The starting design is a 69-residue helical minibinder set against a polyketide cyclase/dehydrase from Actinomycetota.

Target sequence: MHTKLTLRCETRSISVQAPPAAVLDLVADPRNLPRWAPGLGDSVHADGDDHWLIRNGTSTTRMIVRVAREQGTVDMLSADDPRLGAFTRVLPNGDGSEYQFSMLFPDSVPEPAVQEQLTVVEAELEAVRTLCEAAGSPGDVE

Starting design: SKKEILEEMLKAVEEGDSERVRLLIEELEKLPGEEVDDEDIIMLYFLVFNGMNGPNKRFMKEYIKSLLQ

This is the structural model for those sequences.
Amino acid sequence: MHTKLTLRCETRSISVQAPPAAVLDLVADPRNLPRWAPGLGDSVHADGDDHWLIRNGTSTTRMIVRVAREQGTVDMLSADDPRLGAFTRVLPNGDGSEYQFSMLFPDSVPEPAVQEQLTVVEAELEAVRTLCEAAGSPGDVE
Amino acid sequence: SKKEILEEMLKAVEEGDSERVRLLIEELEKLPGEEVDDEDIIMLYFLVFNGMNGPNKRFMKEYIKSLLQ
């Protein structure tokens, strides 16, 4: 047994062909979570201040959502233990955006479980891209 | 007791009742430190936040069963 100061961090990111404000408009509002993170839940309710309840069947996730738009950050943390959650940032990438999503995993999480969670994260990032690019897509083919 | 709490927790996970799981984790935290490791508590909070409705539910059940050993 050893004492570590850190947990395992995994970061995934995606380039989005939309300006940072458009990405922030989507991801900074927890009411949009069912649109890009449906596995988390299908209904979202404010619970005072920065606290939110996300329901999926009989399951409820209690989340703290902290937004700093000037810095481009949106933290989506466990209300039960705010050391846990997702730390995200929207960066300018040329005239578009890069959306970065970092998660912290306790050491005891086995590798297959980490990989399954990261597969979910990658699908969520793809949904963010699709939603933001569809909204700002004035001309496509031809 | 630790065993009784963990057995109830496993049932709550099977039922998808995240609120009851969270309350049971709080009960575990009240036990003397020799019975429950801080790392076990952090792991359980991680699992209730991330695992109840996703691909990790299987791992969550396995983890709780391992604590019953």

The binder's third helix lies across the target's strands and adjoining loops. Its I42, M43 and F46 gather around target P106, its Y45 rests on target D80 and D81, and its F49 sits among target T61, M63, L77, S78 and G85. On one flank, binder E15, G16 and S18 hydrogen-bond to the target stretch from T58 to T60. On the other, the fourth helix meets target P110, A113, E116 and Q117. All structures and changes in binding described here are predictions, not measurements.

## Design 1: F49Y

With F49Y, predicted binding is weaker. Tyrosine keeps the phenylalanine's contacts and adds a hydrogen bond to the backbone of target M76. That bond may not repay the cost of taking a hydroxyl out of water. The starting design remains the parent sequence, the best so far and the base for the next swap.

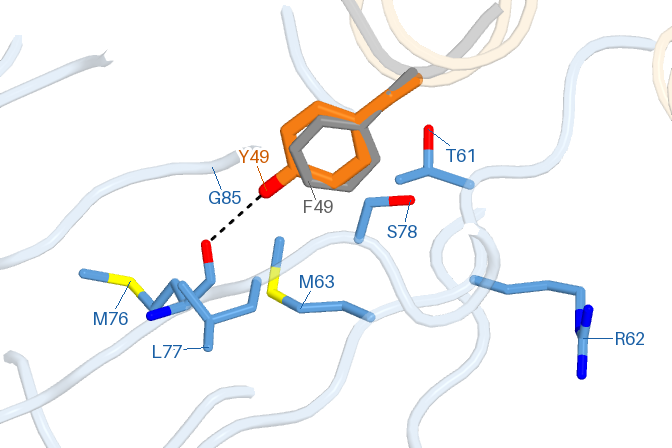
F49Y near target M63, M76 and L77, with the old side chain gray, the new one orange and the target's residues blue. The close-ups each come from a single predicted structure, whose polar contacts are dashed; the text goes by what most predictions agree on, which may be fewer bonds.

## Design 2: D17F

D17F leaves predicted binding about the same. The loop aspartate only grazes target T58, whereas phenylalanine packs against it. This extra contact seems to be worth little, and the swap is not kept.

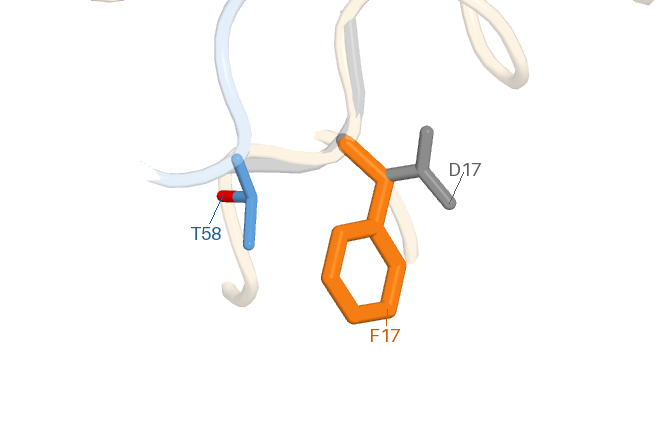
D17F beside target T58.

## Design 3: G16I and F59L

Together, G16I and F59L are predicted to strengthen binding. Binder I16 keeps the backbone hydrogen bond to target T58 and trades the one to S59 for packing. Binder L59 still touches target P110 but leaves A113. Elsewhere, binder I42 reaches target L7, F46 reaches M103, and R22 hydrogen-bonds to T60. The binder may be settling more closely, though neither swap can be credited alone. This becomes the parent sequence.

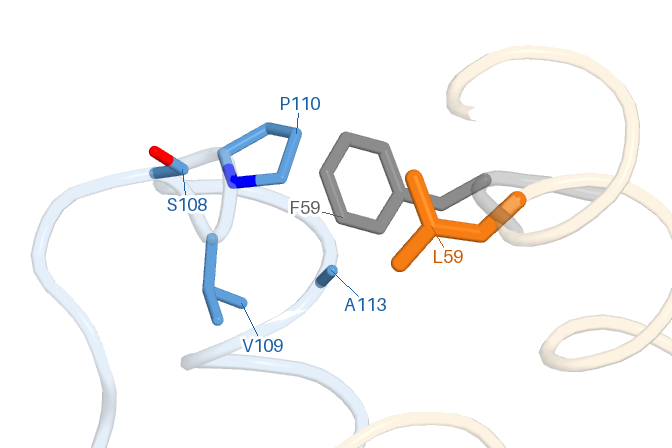
F59L near target V109, P110 and A113.

## Design 4: I42Q and G51Y

Predicted binding weakens with I42Q and G51Y. Isoleucine packs against target L7, R83, L84 and P106, but glutamine retains only L84. Tyrosine, like the glycine before it, merely brushes target S59. Lost nonpolar packing is a plausible cause, despite a new salt bridge from binder E19 to target R62. Both swaps are dropped.

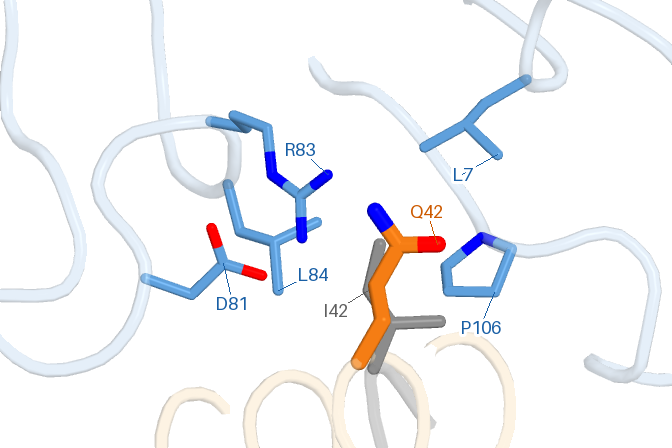
I42Q among target L7, R83, L84 and P106.

## Design 5: E39P and Y45R

The pair E39P and Y45R also gives weaker predicted binding. Proline loses the glutamate's contact with target H2. Arginine forms a salt bridge with target D81, but gives up the tyrosine's packing on D80 and brings its positive charge near target R83. Either that repulsion or proline's constraint on the helix could offset the bridge. The parent sequence stands.

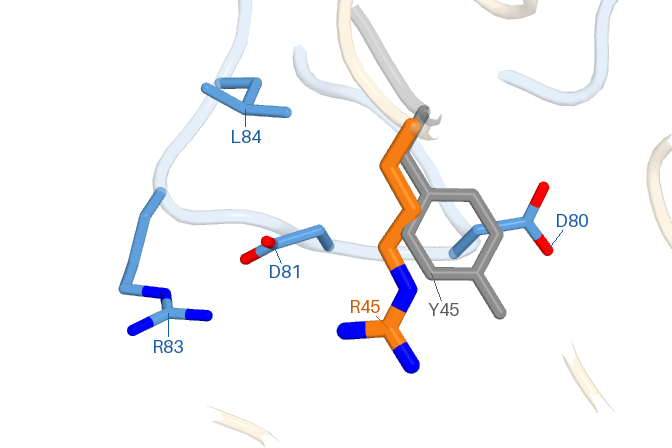
Y45R beside target D80, D81 and R83.

## Design 6: F49Q

F49Q is predicted to weaken binding. Glutamine hydrogen-bonds to target S78 and still touches T61, but loses M63, L77 and G85. As with tyrosine, a new hydrogen bond brings no net benefit, suggesting that this site prefers a wholly nonpolar ring. F49 stays.

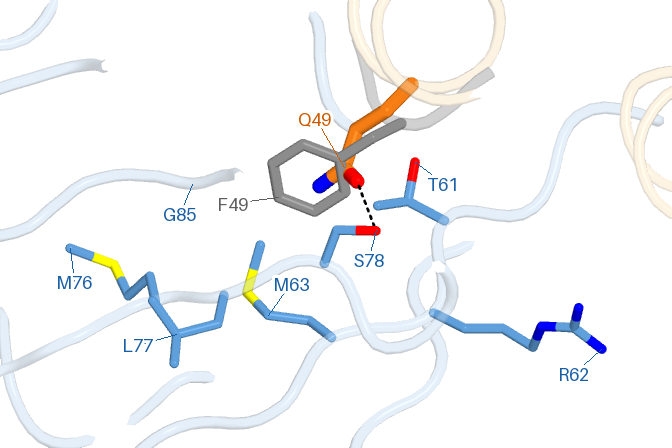
F49Q among target T61, M63, L77 and S78.

## Design 7: V48F and N50Q

Predicted binding is stronger with V48F and N50Q. Both original residues are barely within reach of the target. The larger phenylalanine packs on target T61, and glutamine, one methylene longer than asparagine, hydrogen-bonds to target Q117. Added reach plausibly helps at either position, even as binder I16 and R22 lose hydrogen bonds to target T58 and T60. Both swaps enter the parent sequence.

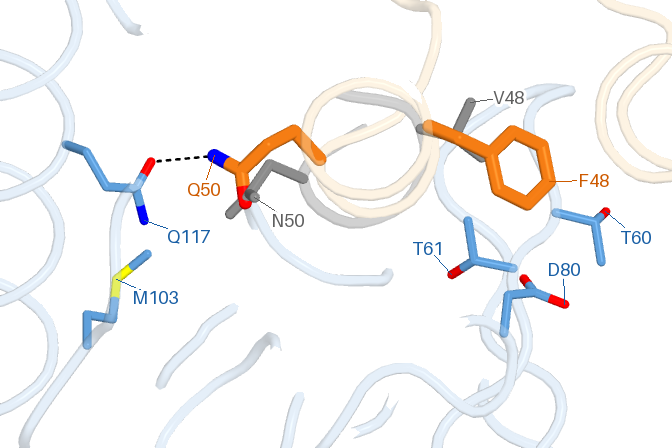
V48F and N50Q with target T61, M103 and Q117.

## Design 8: I42D and M43D

With I42D and M43D, predicted binding is much weaker. The original pair covers target L7, R83, L84, P106, S108 and V109, while the variant cannot be placed reliably on the target. Short, charged side chains would cover this largely nonpolar patch poorly and be costly to bury. Neither is kept.

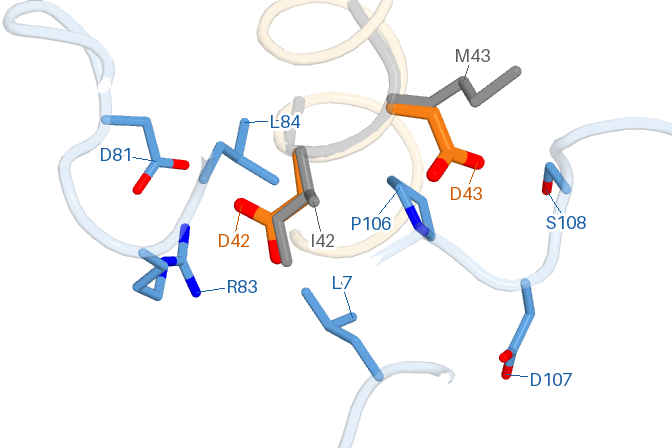
I42D and M43D laid onto the parent's pose, near target L84, P106 and S108.

## Design 9: R22Q and F48Q

Combining R22Q with F48Q weakens predicted binding. Binder Q22 replaces an uncomfortable proximity of like charges with a hydrogen bond to target R62, and still packs on D80. Binder Q48, however, scarcely touches target T61. Losing the ring's packing may outweigh the electrostatic relief, although the swaps are not tested separately. The parent sequence is unchanged.

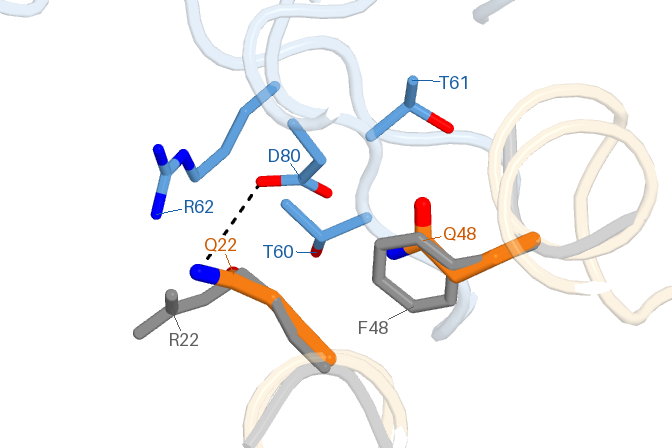
R22Q and F48Q near target T61, R62 and D80.

## Design 10: I42V

I42V makes no clear difference to predicted binding. Valine keeps the contacts with target L7, R83, L84 and P106 and also touches L5. A slightly smaller branched hydrophobic residue apparently serves as well, and I42 is retained.

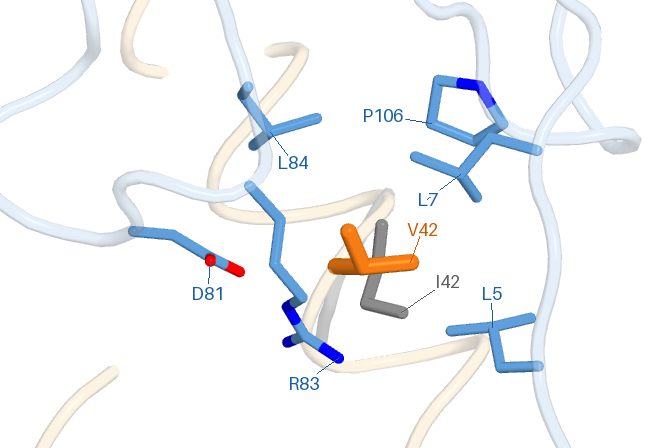
I42V among target L5, L7, L84 and P106.

## Design 11: F46Q

Predicted binding falls sharply with F46Q. The phenylalanine nestles against target L84, F105, P106 and V109, and with glutamine no dependable bound arrangement emerges. Because this swap stands alone, it points to the ring as a hydrophobic anchor that a polar amide cannot replace. F46 stays.

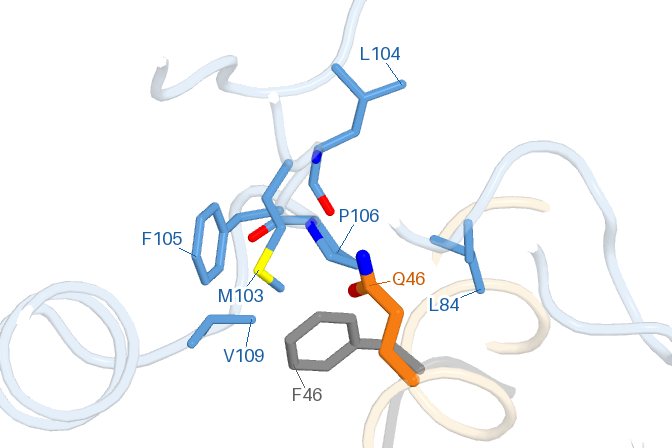
F46Q laid onto the parent's pose, near target L84, F105, P106 and V109.

## Design 12: E39S and F49L

E39S with F49L is predicted to weaken binding greatly. In the parent sequence, E39 lies near the like-charged target D107, and F49 packs on target M63, L77 and S78. The variant's position on the target is uncertain. Leucine may be too small or the wrong shape to replace the ring, but serine could share the blame. Both are discarded.

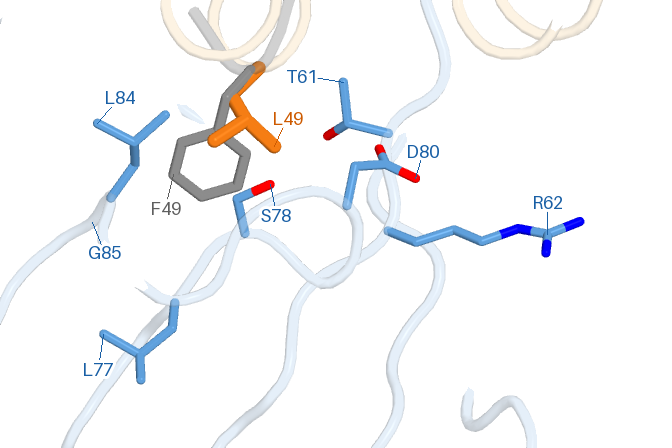
F49L laid onto the parent's pose, near target T61, L77 and S78.

## Design 13: S18N and E39R

Predicted binding is far weaker with S18N and E39R. Arginine turns the repulsion with target D107 into a salt bridge. Asparagine, however, loses the serine's hydrogen bond to the backbone of target T60 and shifts to S59. Binder I16 also leaves target T58 and S59, and binder N53 loses its bond to target N56. Loosening of this flank may dominate, and the pair is not carried forward.

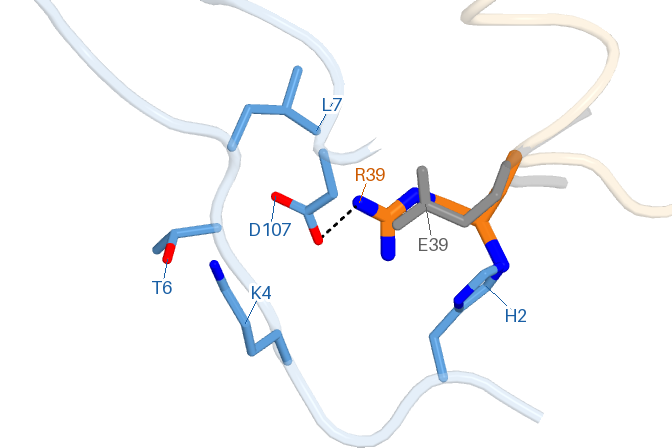
E39R near target H2, K4 and D107.

## Design 14: Y63G

Y63G causes a large drop in predicted binding. The tyrosine only skims target S108, so the loss of that direct contact explains little. Glycine favors helices poorly and may unsettle the fourth helix and its neighbors: binder L59 loses target P110, and binder M43 loses P106. Y63 stays.

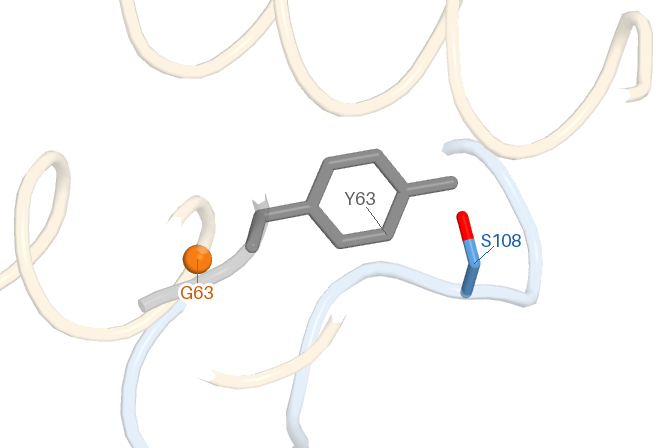
Y63G beside target S108.

## Design 15: R22S and M43K

R22S and M43K together give much weaker predicted binding, with no trustworthy placement of the binder. Serine removes an arginine that packs on target D80 near R62. Lysine puts a charge where methionine lies against target P106, S108 and V109. Design 8 also charges position 43, making that the likelier cause, though neither design isolates it. The parent sequence stands.

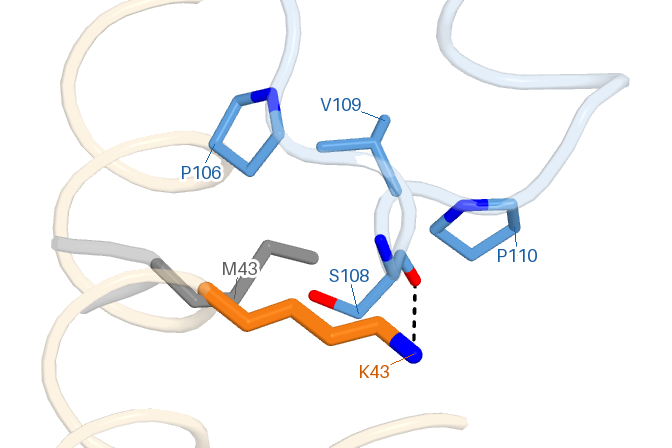
M43K near target P106, S108 and V109.

## Design 16: M60F

M60F is predicted to strengthen binding. Neither side chain makes lasting contact with the target, so contacts do not explain the gain. Phenylalanine might improve the binder's internal packing and steady its binding face. The swap joins the parent sequence.

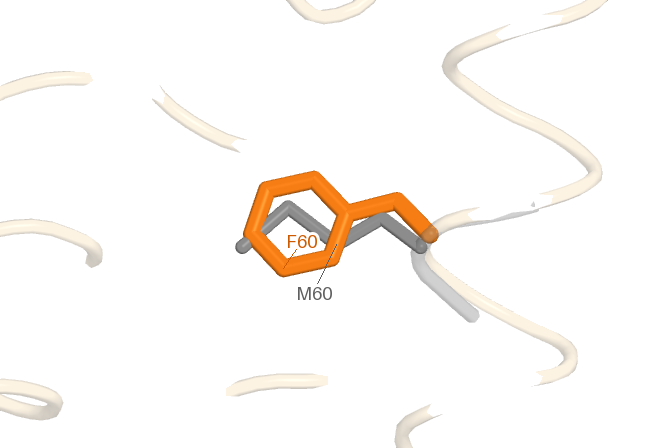
M60F, with no target residue close enough to be drawn.

## Design 17: I42V

On the new parent sequence, I42V again leaves predicted binding essentially unchanged. Valine keeps target R83, L84 and P106 but this time loses L7, suggesting that this contact is dispensable. I42 is retained.

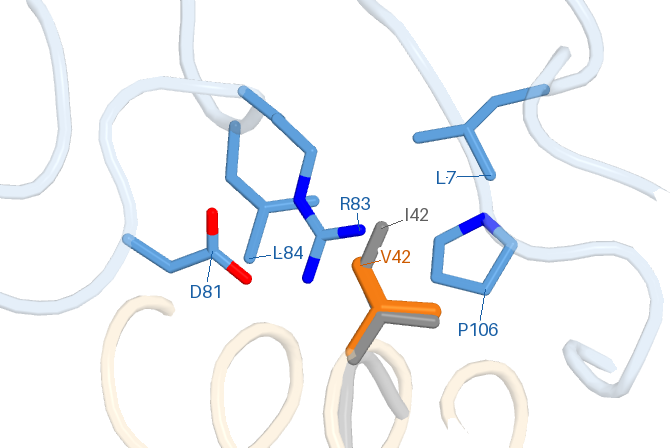
I42V among target L7, R83, L84 and P106.

## What the target wants

The best overall is design 16, which carries G16I, V48F, N50Q, F59L and M60F. Its interface is modelled with confidence, and its predicted binding is much stronger than that of the starting design.

Final design: SKKEILEEMLKAVEEIDSERVRLLIEELEKLPGEEVDDEDIIMLYFLFFQGMNGPNKRLFKEYIKSLLQ

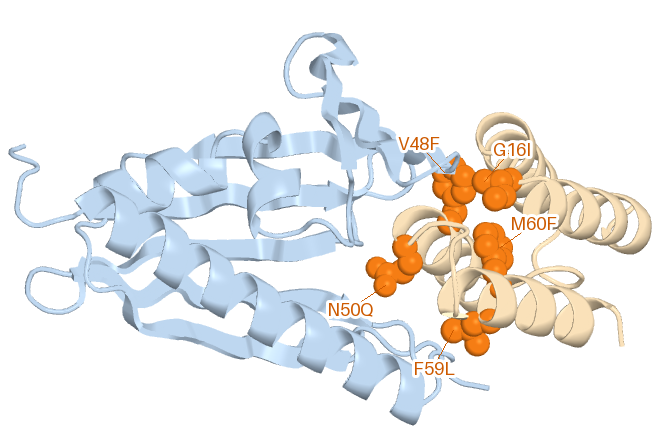
The final complex, with the target pale blue, the binder pale orange and the side chains that differ from the start as orange spheres.

The predictions favor a hydrophobic face on the binder's third helix. The clearest preferences are for phenylalanine at 46, against target L84, M103, F105, P106 and V109, and at 49, against target M63, L77 and S78. Binder position 42 accepts isoleucine or valine. Evidence from paired swaps supports keeping M43 by target P106 and Y45 over target D80 and D81.

Around this core, the favored binder has F48 reaching target T61, Q50 bonding to target Q117, S18 bonding to the backbone of target T60, and I16 and L59 packing on the flanks, though none of these is tested alone. Phenylalanine at binder position 60 and tyrosine at 63 are also favored, perhaps because they support the fold.

The predictions argue against polar groups at binder positions 46 and 49, charges at 42 and 43, and glycine at 63. They also give no reason to trade established packing for a new hydrogen bond or salt bridge.